# Reshaping a nanobody against the ribonuclease P protein

A strand with an exposed tyrosine, the loops around it and a neighboring arginine-rich helix make up the surface this nanobody covers. The target is the ribonuclease P protein component from Planctomycetia.

Target sequence: MVDPTSHRFGREKRIRKRAEFDRVYQSNVYVADEVLVVRGCRGETTRLGLSVSRKVGNAVERNRWKRRIREVFRLAYDRLPQGLDLVVRPRKGATCDFDLIASSLPLLAQRIARHLERTDG

Starting nanobody: QVQLVESGGGLVQAGGSLRLACIASGRSIDLLAVAWFRQAPGKEREFVAAIDDEEDRTYYGESVKGRFTISRDNAKNTVYLQMNRLKPEDTAVYFCAAVFGLGGFVQLREEYEFWGQGTQVTVSS

The two are predicted to dock like this:
Amino acid sequence: MVDPTSHRFGREKRIRKRAEFDRVYQSNVYVADEVLVVRGCRGETTRLGLSVSRKVGNAVERNRWKRRIREVFRLAYDRLPQGLDLVVRPRKGATCDFDLIASSLPLLAQRIARHLERTDG
Amino acid sequence: QVQLVESGGGLVQAGGSLRLACIASGRSIDLLAVAWFRQAPGKEREFVAAIDDEEDRTYYGESVKGRFTISRDNAKNTVYLQMNRLKPEDTAVYFCAAVFGLGGFVQLREEYEFWGQGTQVTVSS
Repeated sequence: MVDPTSHRFGREKRIRKRAEFDRVYQSNVYVADEVLVVRGCRGETTRLGLSVSRKVGNAVERNRWKRRIREVFRLAYDRLPQGLDLVVRPRKGATCDFDLIASSLPLLAQRIARHLERTDG
Repeated sequence: QVQLVESGGGLVQAGGSLRLACIASGRSIDLLAVAWFRQAPGKEREFVAAIDDEEDRTYYGESVKGRFTISRDNAKNTVYLQMNRLKPEDTAVYFCAAVFGLGGFVQLREEYEFWGQGTQVTVSS
């Protein structure tokens, strides 16, 4: 039985400070599919920052996106590559659907990890 | 499902200009990072230029920098490659390639999922 606390999305897994977002954006490493855009750089652990703008919809729609992305991140955490600071935003025109986001986020995170390995080598 | 069709290739004298077009269907081109690659006989496919999907940032191979310009027209669902001051060394089949968003590593052909069939550009002396 999986311990419920092992899937917690605590403050230590969140990117909150502007400087941390800026560092991810300065890498200019991003990938996308029809659902999400994911930007990334190296970090000590894997953390999530959200970039959900007014372009995706009103406050209700933006909060739904944030909630779904956080939920997917929390549930998929053990399957994500480690050591990534990830900034995630909805793709323009995408449907806010849990299953689509759940298929998208882990694959995009894996692509980010591969790109960062190339930068090392 | 994204289909890409190139056009605008042909024969041109050295010093001349051509404009290639990459017309997308199946999806809006504003969702795509788009690149041009070229392949001369007996050579590997070479990166030419790319335009990303977020800020329309442009990237150029060293051999074409300053001579070629890549641009996007979302209303026509088309990416253009304006090629000026053409040289015989620019002779190749030019391929359009695309993927749903790509920042960094735009010069790597393995990052692109959708490919056109290519258009021939021949630059005579």

Every structure and every binding effect described here is a computational prediction, with nothing measured. Numbering is sequential along each chain, with no antibody scheme applied.

At the start, the binder's CDR3 loop runs along target residues N28 to A32, making backbone hydrogen bonds, then reaches H115 and R118 on the helix. CDR2 meets the target's Y30, R39, R89 and R91, while CDR1 touches its E34 and R91. Each variant carries substitutions in the binder and is compared with the baseline, the best design so far.

## D to N at position 52, L to W at position 108

This variant comes out ahead in the prediction and becomes the baseline. Position 52 in CDR2 loses its charge and still only grazes target Y30. In CDR3, tryptophan offers target R118 a broader face than leucine did, though binder F105 and E110 lose touch with that arginine. Either substitution could be responsible.

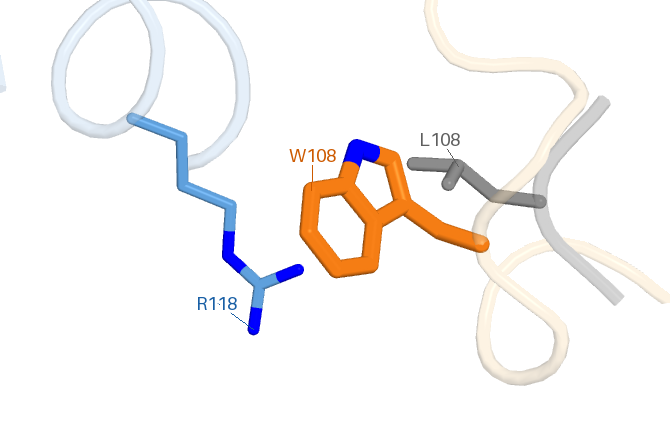
L to W at position 108 beside target R118, with the old side chain gray, the new one orange and target residues blue. Dashes in these pictures mark polar contacts in a single prediction; only those that persist from model to model count as bonds in the text.

## L to S at position 31, W to L at position 108

The prediction comes out about level, so the baseline stays. Position 31 in CDR1 bonds to target R91 through its backbone, which serine does equally well. With leucine back at 108, binder F105 and E110 regain target R118. Tryptophan's own contribution therefore remains uncertain.

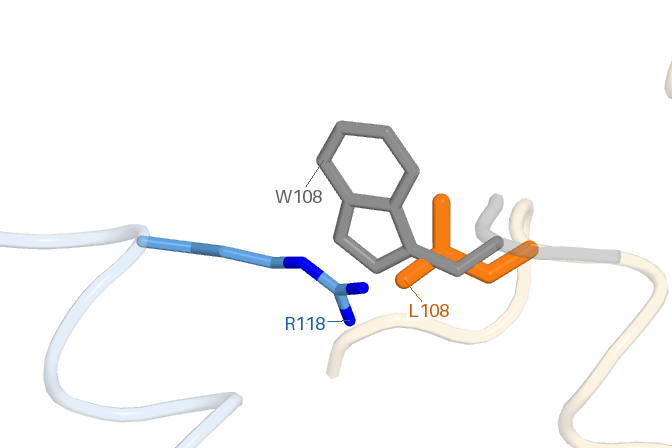
W to L at position 108, next to target R118.

## G to R at position 103, F to Y at position 105

Here the variant comes out behind in the prediction. Both side chains add hydrogen bonds, R103 to target N28 and Y105 to the backbone of target H115. But the arginine brings positive charge close to target R39, the pose shifts, and binder L102 loses its bond to target Y30. Repulsion and crowding may outweigh the additions.

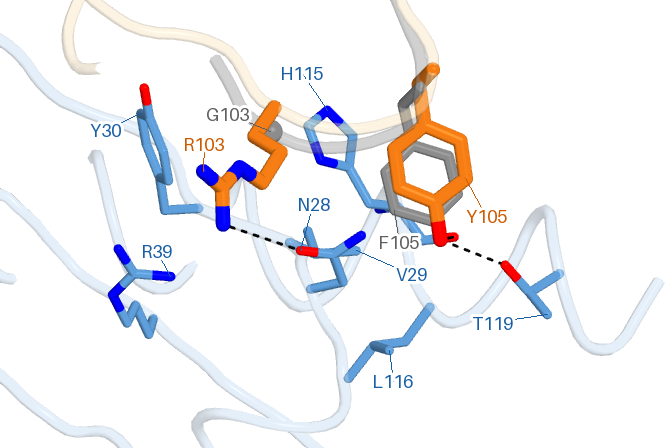
G to R at position 103 and F to Y at position 105, among target N28, Y30, R39 and H115.

## G to L at position 101, G to S at position 104

The pair falls far behind in the prediction, with no reliable placement on the target. Binder G101 had bonded backbone to backbone with target A32, and G104 had brushed target N28. Glycine allows close approaches and unusual bends, either of which a side chain could obstruct.

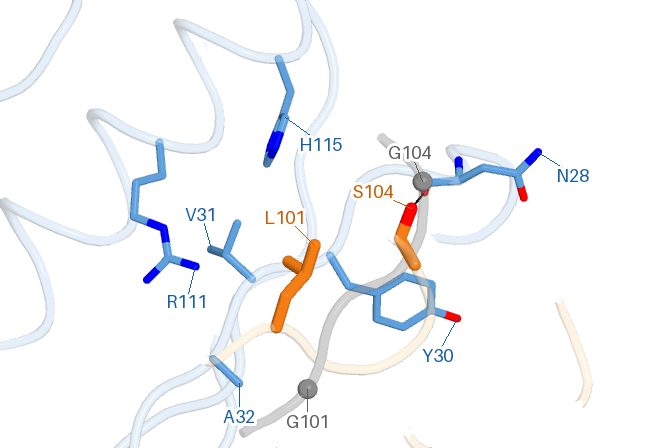
G to L at position 101 and G to S at position 104, near target N28, V31 and A32.

## D to N at position 53, L to M at position 102

This variant also lands far behind, and its modelled position is uncertain. Binder D53 had rested against target Y30 and hydrogen-bonded to it, while L102 bonded to that residue through its backbone. Methionine keeps the backbone, so suspicion leans toward removing a negative charge near the target's arginines.

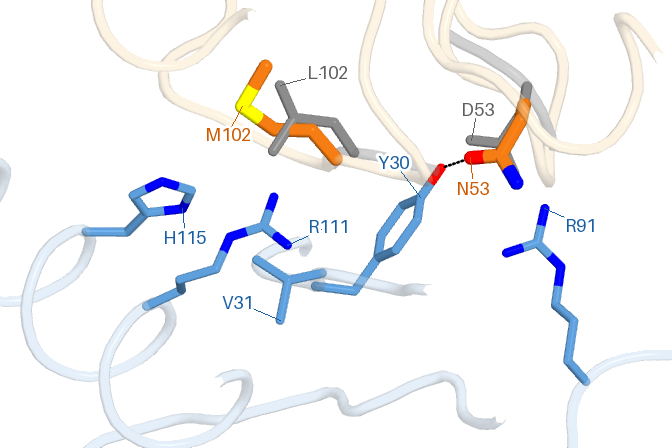
D to N at position 53 and L to M at position 102, around target Y30, R91 and H115.

## N to M at position 52, E to S at position 111

The prediction is essentially unchanged, and the baseline stands. Methionine gives up a faint contact with target Y30. Serine gives up the glutamate's salt bridge to target R111 and hydrogen bond to target H115, and binder G101 loses its bond to target A32. The contacts do not explain why this costs so little.

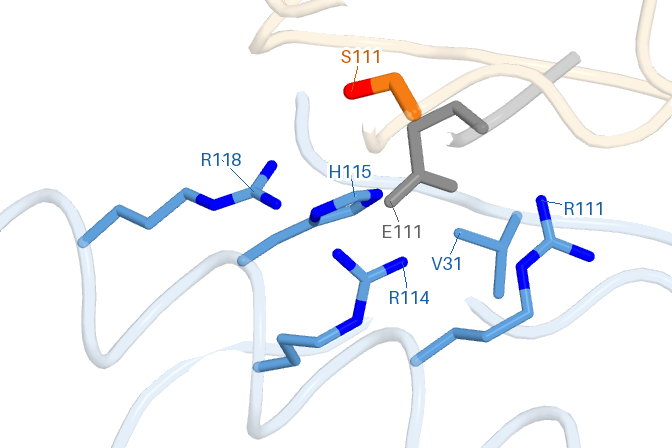
E to S at position 111, facing target R111, R114 and H115.

## N to D at position 52, E to I at position 54

These substitutions come out behind in the prediction. Position 52 remains at the fringe of target Y30. Isoleucine at 54 lies against target Y30 and V37, but cannot replace the glutamate's salt bridges to target R39 and R89, a plausible source of the setback.

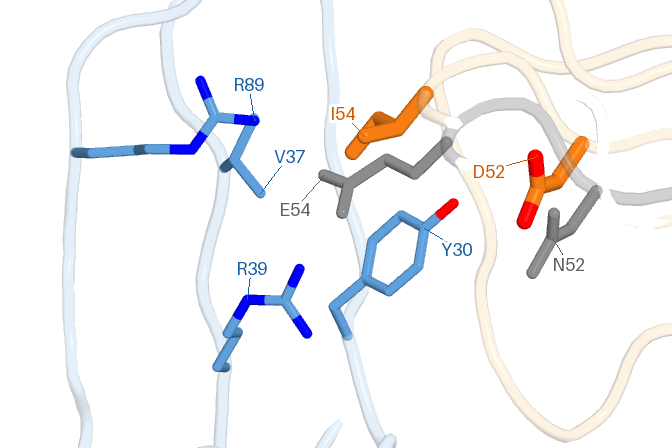
N to D at position 52 and E to I at position 54, by target Y30, V37, R39 and R89.

## L to M at position 102, F to G at position 105

The prediction puts this variant ahead, making it the new baseline. Flexible methionine keeps the backbone bond to target Y30 and also reaches target H115. Glycine surrenders the phenylalanine's contacts with target V29 and T119 and only skims H115. Meanwhile, binder G104 gains a backbone bond to H115, and E110 recovers its salt bridge to target R118.

Removing the ring may let the loop settle against the helix, though the two substitutions cannot be separated. Methionine's presence here also points to position 53 as the likelier cause of the earlier drop.

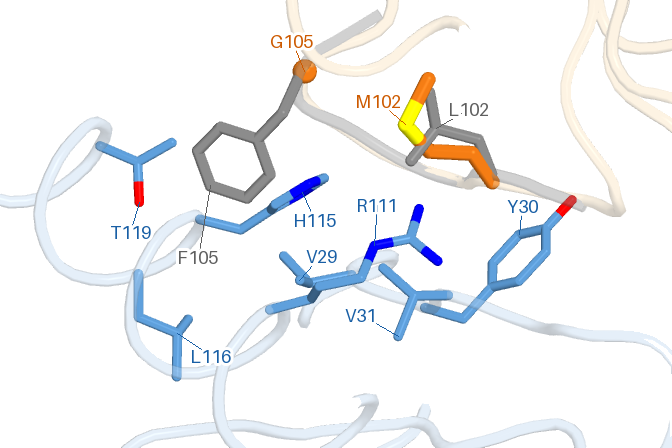
L to M at position 102 and F to G at position 105, near target V29, Y30, H115 and T119.

## G to S at position 105, E to S at position 111

This combination comes out far behind in the prediction. S105 adds hydrogen bonds to target H115, but S111 loses its own, along with salt bridges to target R111 and R114. Binder E110 also lets go of target R118. Serine at 111 was tolerated earlier, so either the rearranged loop depends more on that glutamate or serine at 105 disturbs it.

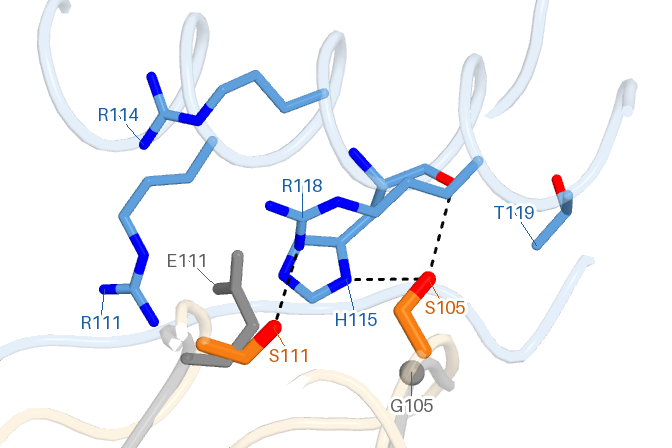
G to S at position 105 and E to S at position 111, along target R111, R114, H115 and R118.

## G to P at position 104, G to R at position 105

In the prediction, this variant trails the baseline. Proline touches target V29 but loses the glycine's backbone bonds to target N28 and H115, perhaps because it is rigid and lacks an amide hydrogen. Arginine bonds to H115 and forms a salt bridge with target D120, while binder M102 slips off H115. The new contacts apparently fail to compensate.

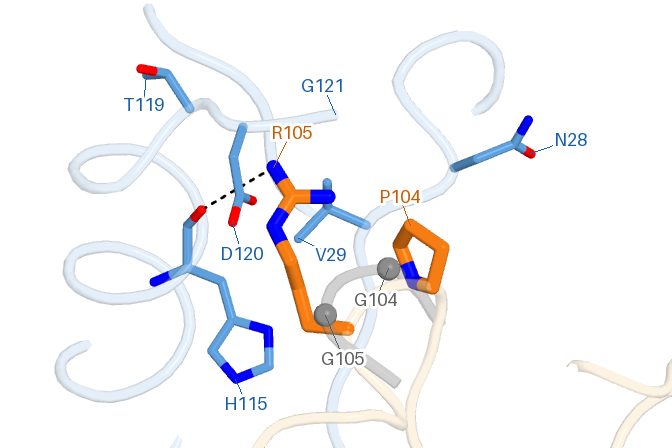
G to P at position 104 and G to R at position 105, near target N28, V29, H115 and D120.

## D to F at position 53, E to I at position 54

The variant finishes far behind, without a dependable predicted pose. Both acids had lain against target Y30, with D53 hydrogen-bonding to it and E54 bridging to target R39 and R89. Hydrophobic replacements offer neither interaction, which probably suits this charged patch poorly.

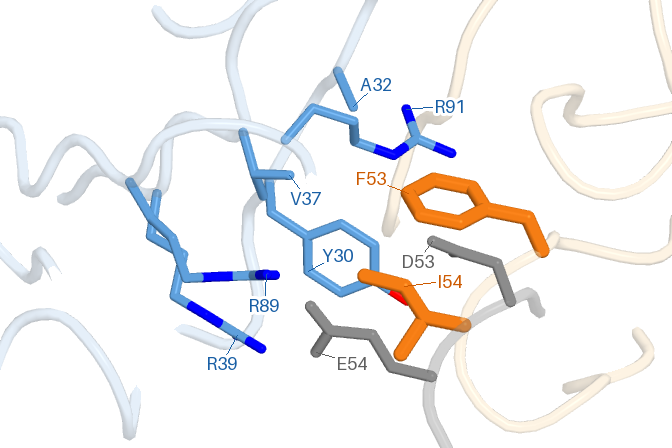
D to F at position 53 and E to I at position 54, around target Y30, R39, R89 and R91.

## E to M at position 54, W to Y at position 108

This pair comes out behind in the prediction. Like isoleucine, methionine keeps contact with target Y30 but forfeits the salt bridges to target R39 and R89. Tyrosine touches target R118 alone, where the larger tryptophan also covered H115 and T119. Both losses may contribute.

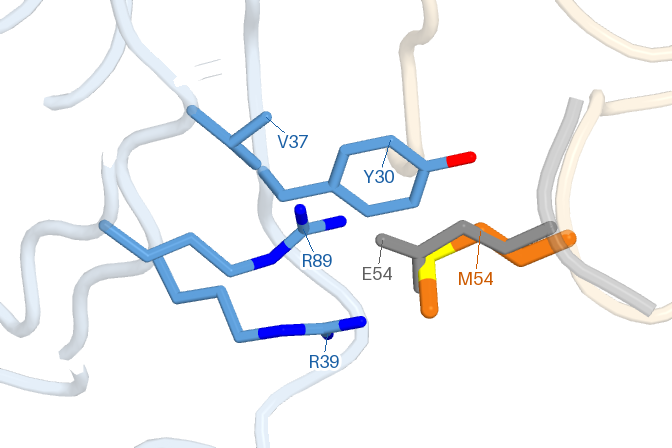
E to M at position 54, beside target Y30, R39 and R89.

## F to Q at position 100, G to P at position 104

The prediction leaves this variant far behind, with no trustworthy binding arrangement. Binder F100 had leaned on target D33 and E34, and glutamine lacks its flat ring. Proline again replaces the glycine that bonded to target N28 and H115. The drop is larger than with the previous proline variant, hinting that the ring matters too.

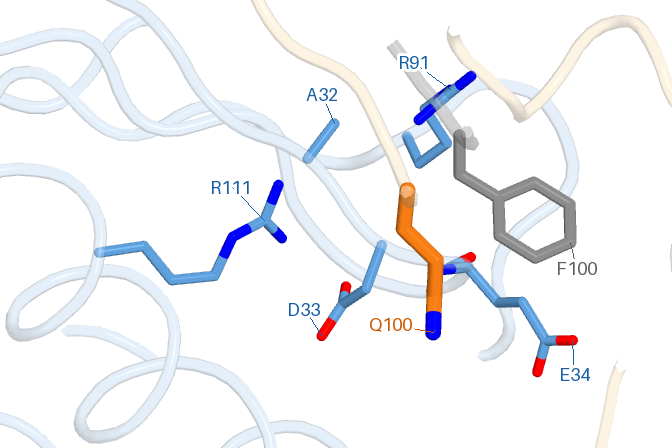
F to Q at position 100, near target D33, E34 and R91.

## N to Y at position 52, G to M at position 103

Again the result is far behind in the prediction, and the pose is unresolved. Binder N52 had only skirted target Y30, whereas G103 paired with its backbone. Methionine may crowd that pairing, although a bulky tyrosine at 52 could also interfere.

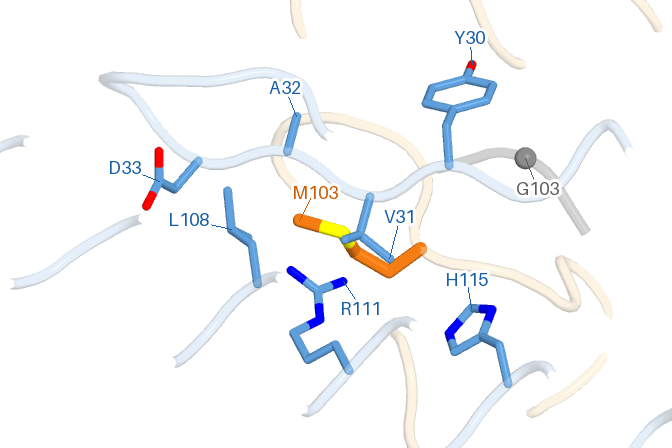
G to M at position 103, with the variant laid onto the earlier design's pose near target Y30, V31 and H115.

## M to A at position 102, W to P at position 108

These substitutions drop far behind, yielding no convincing modelled complex. Alanine is too short to repeat methionine's reach to target H115. Proline removes the ring that covered target H115, R118 and T119, and may bend CDR3 as well.

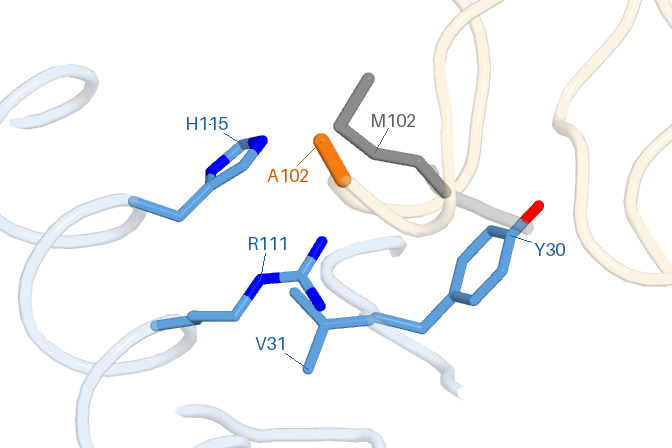
M to A at position 102, near target Y30, V31 and H115.

## G to K at position 101, G to D at position 103

This variant comes out far behind in the prediction and cannot be placed with confidence. The glycines had bonded to the backbone of target A32 and Y30, respectively. Charged side chains may be hard to fit so close to the strand, whatever their sign.

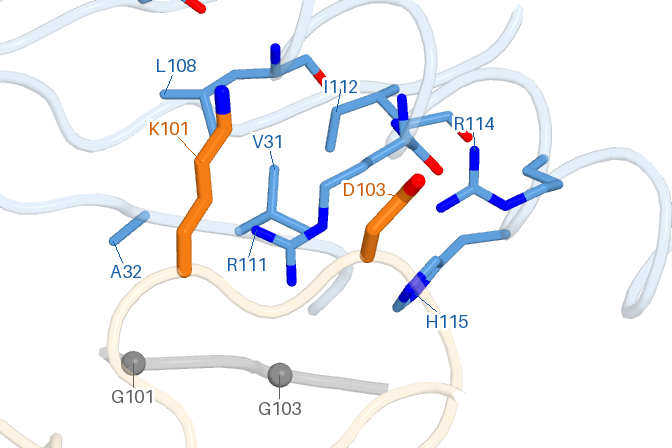
G to K at position 101 and G to D at position 103, with the variant laid onto the earlier design's pose near target V31, A32 and H115.

## L to W at position 31, G to F at position 103

Far behind in the prediction, this variant also lacks a credible pose. Binder L31 had bonded through its backbone to target R91, and G103 to target Y30. Tryptophan may be too large, but every variant replacing G103 has lost ground, making that substitution the stronger suspect.

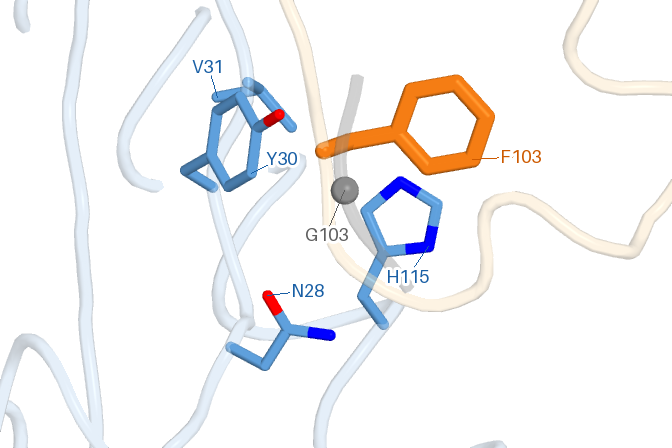
G to F at position 103, among target N28, Y30, V31 and H115.

## F to W at position 100, E to D at position 110

This variant comes out ahead in the prediction and becomes the baseline. Tryptophan keeps the contacts with target D33 and E34 and spreads onto A32 and R91, although the backbone bond to R91 disappears. The shorter aspartate preserves the salt bridge to target R118. Broader ring contact is a plausible explanation, but neither substitution is tested alone.

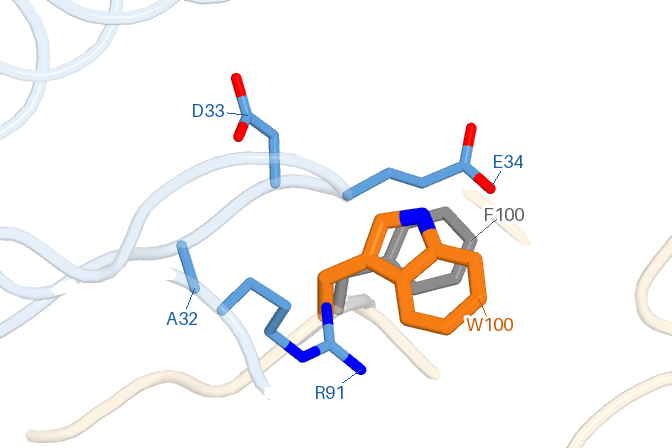
F to W at position 100, against target A32, D33, E34 and R91.

## The resulting design

The best design overall carries N52, W100, M102, G105, W108 and D110. It comes out far ahead of the starting nanobody in the prediction, with moderate confidence in the modelled interface.

Final nanobody: QVQLVESGGGLVQAGGSLRLACIASGRSIDLLAVAWFRQAPGKEREFVAAINDEEDRTYYGESVKGRFTISRDNAKNTVYLQMNRLKPEDTAVYFCAAVWGMGGGVQWRDEYEFWGQGTQVTVSS

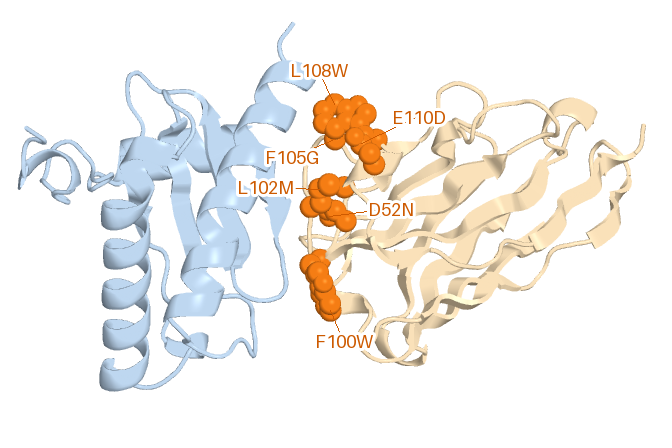
The whole final complex, with the target pale blue, the binder pale orange and side chains that differ from the start as orange spheres.

## What this target wants from a binder

The predictions favor a CDR3 that lies close along the target's Y30 to A32 strand. That means keeping glycines at binder positions 101, 103 and 104, and pairing methionine at 102 with glycine at 105 near target H115. On either side, they favor broad rings: tryptophan at 100 over the target's A32 to E34 and R91, and, less certainly, at 108 against the helix.

They also favor acids facing the target's basic surface: binder D53 beside target Y30, E54 at target R39 and R89, and D110 at target R118. Binder E111, at target R111 and R114, is worth keeping, though its evidence is mixed. Positions 31 and 52 appear to tolerate some change.

The changes to avoid, on these paired substitutions, are bulk, charge or proline in the glycine-rich stretch, and neutral replacements for the CDR2 acids at 53 and 54. Extra hydrogen bonds from position 105 never accompany a predicted gain, suggesting that the fit of the whole loop matters more than any added contact.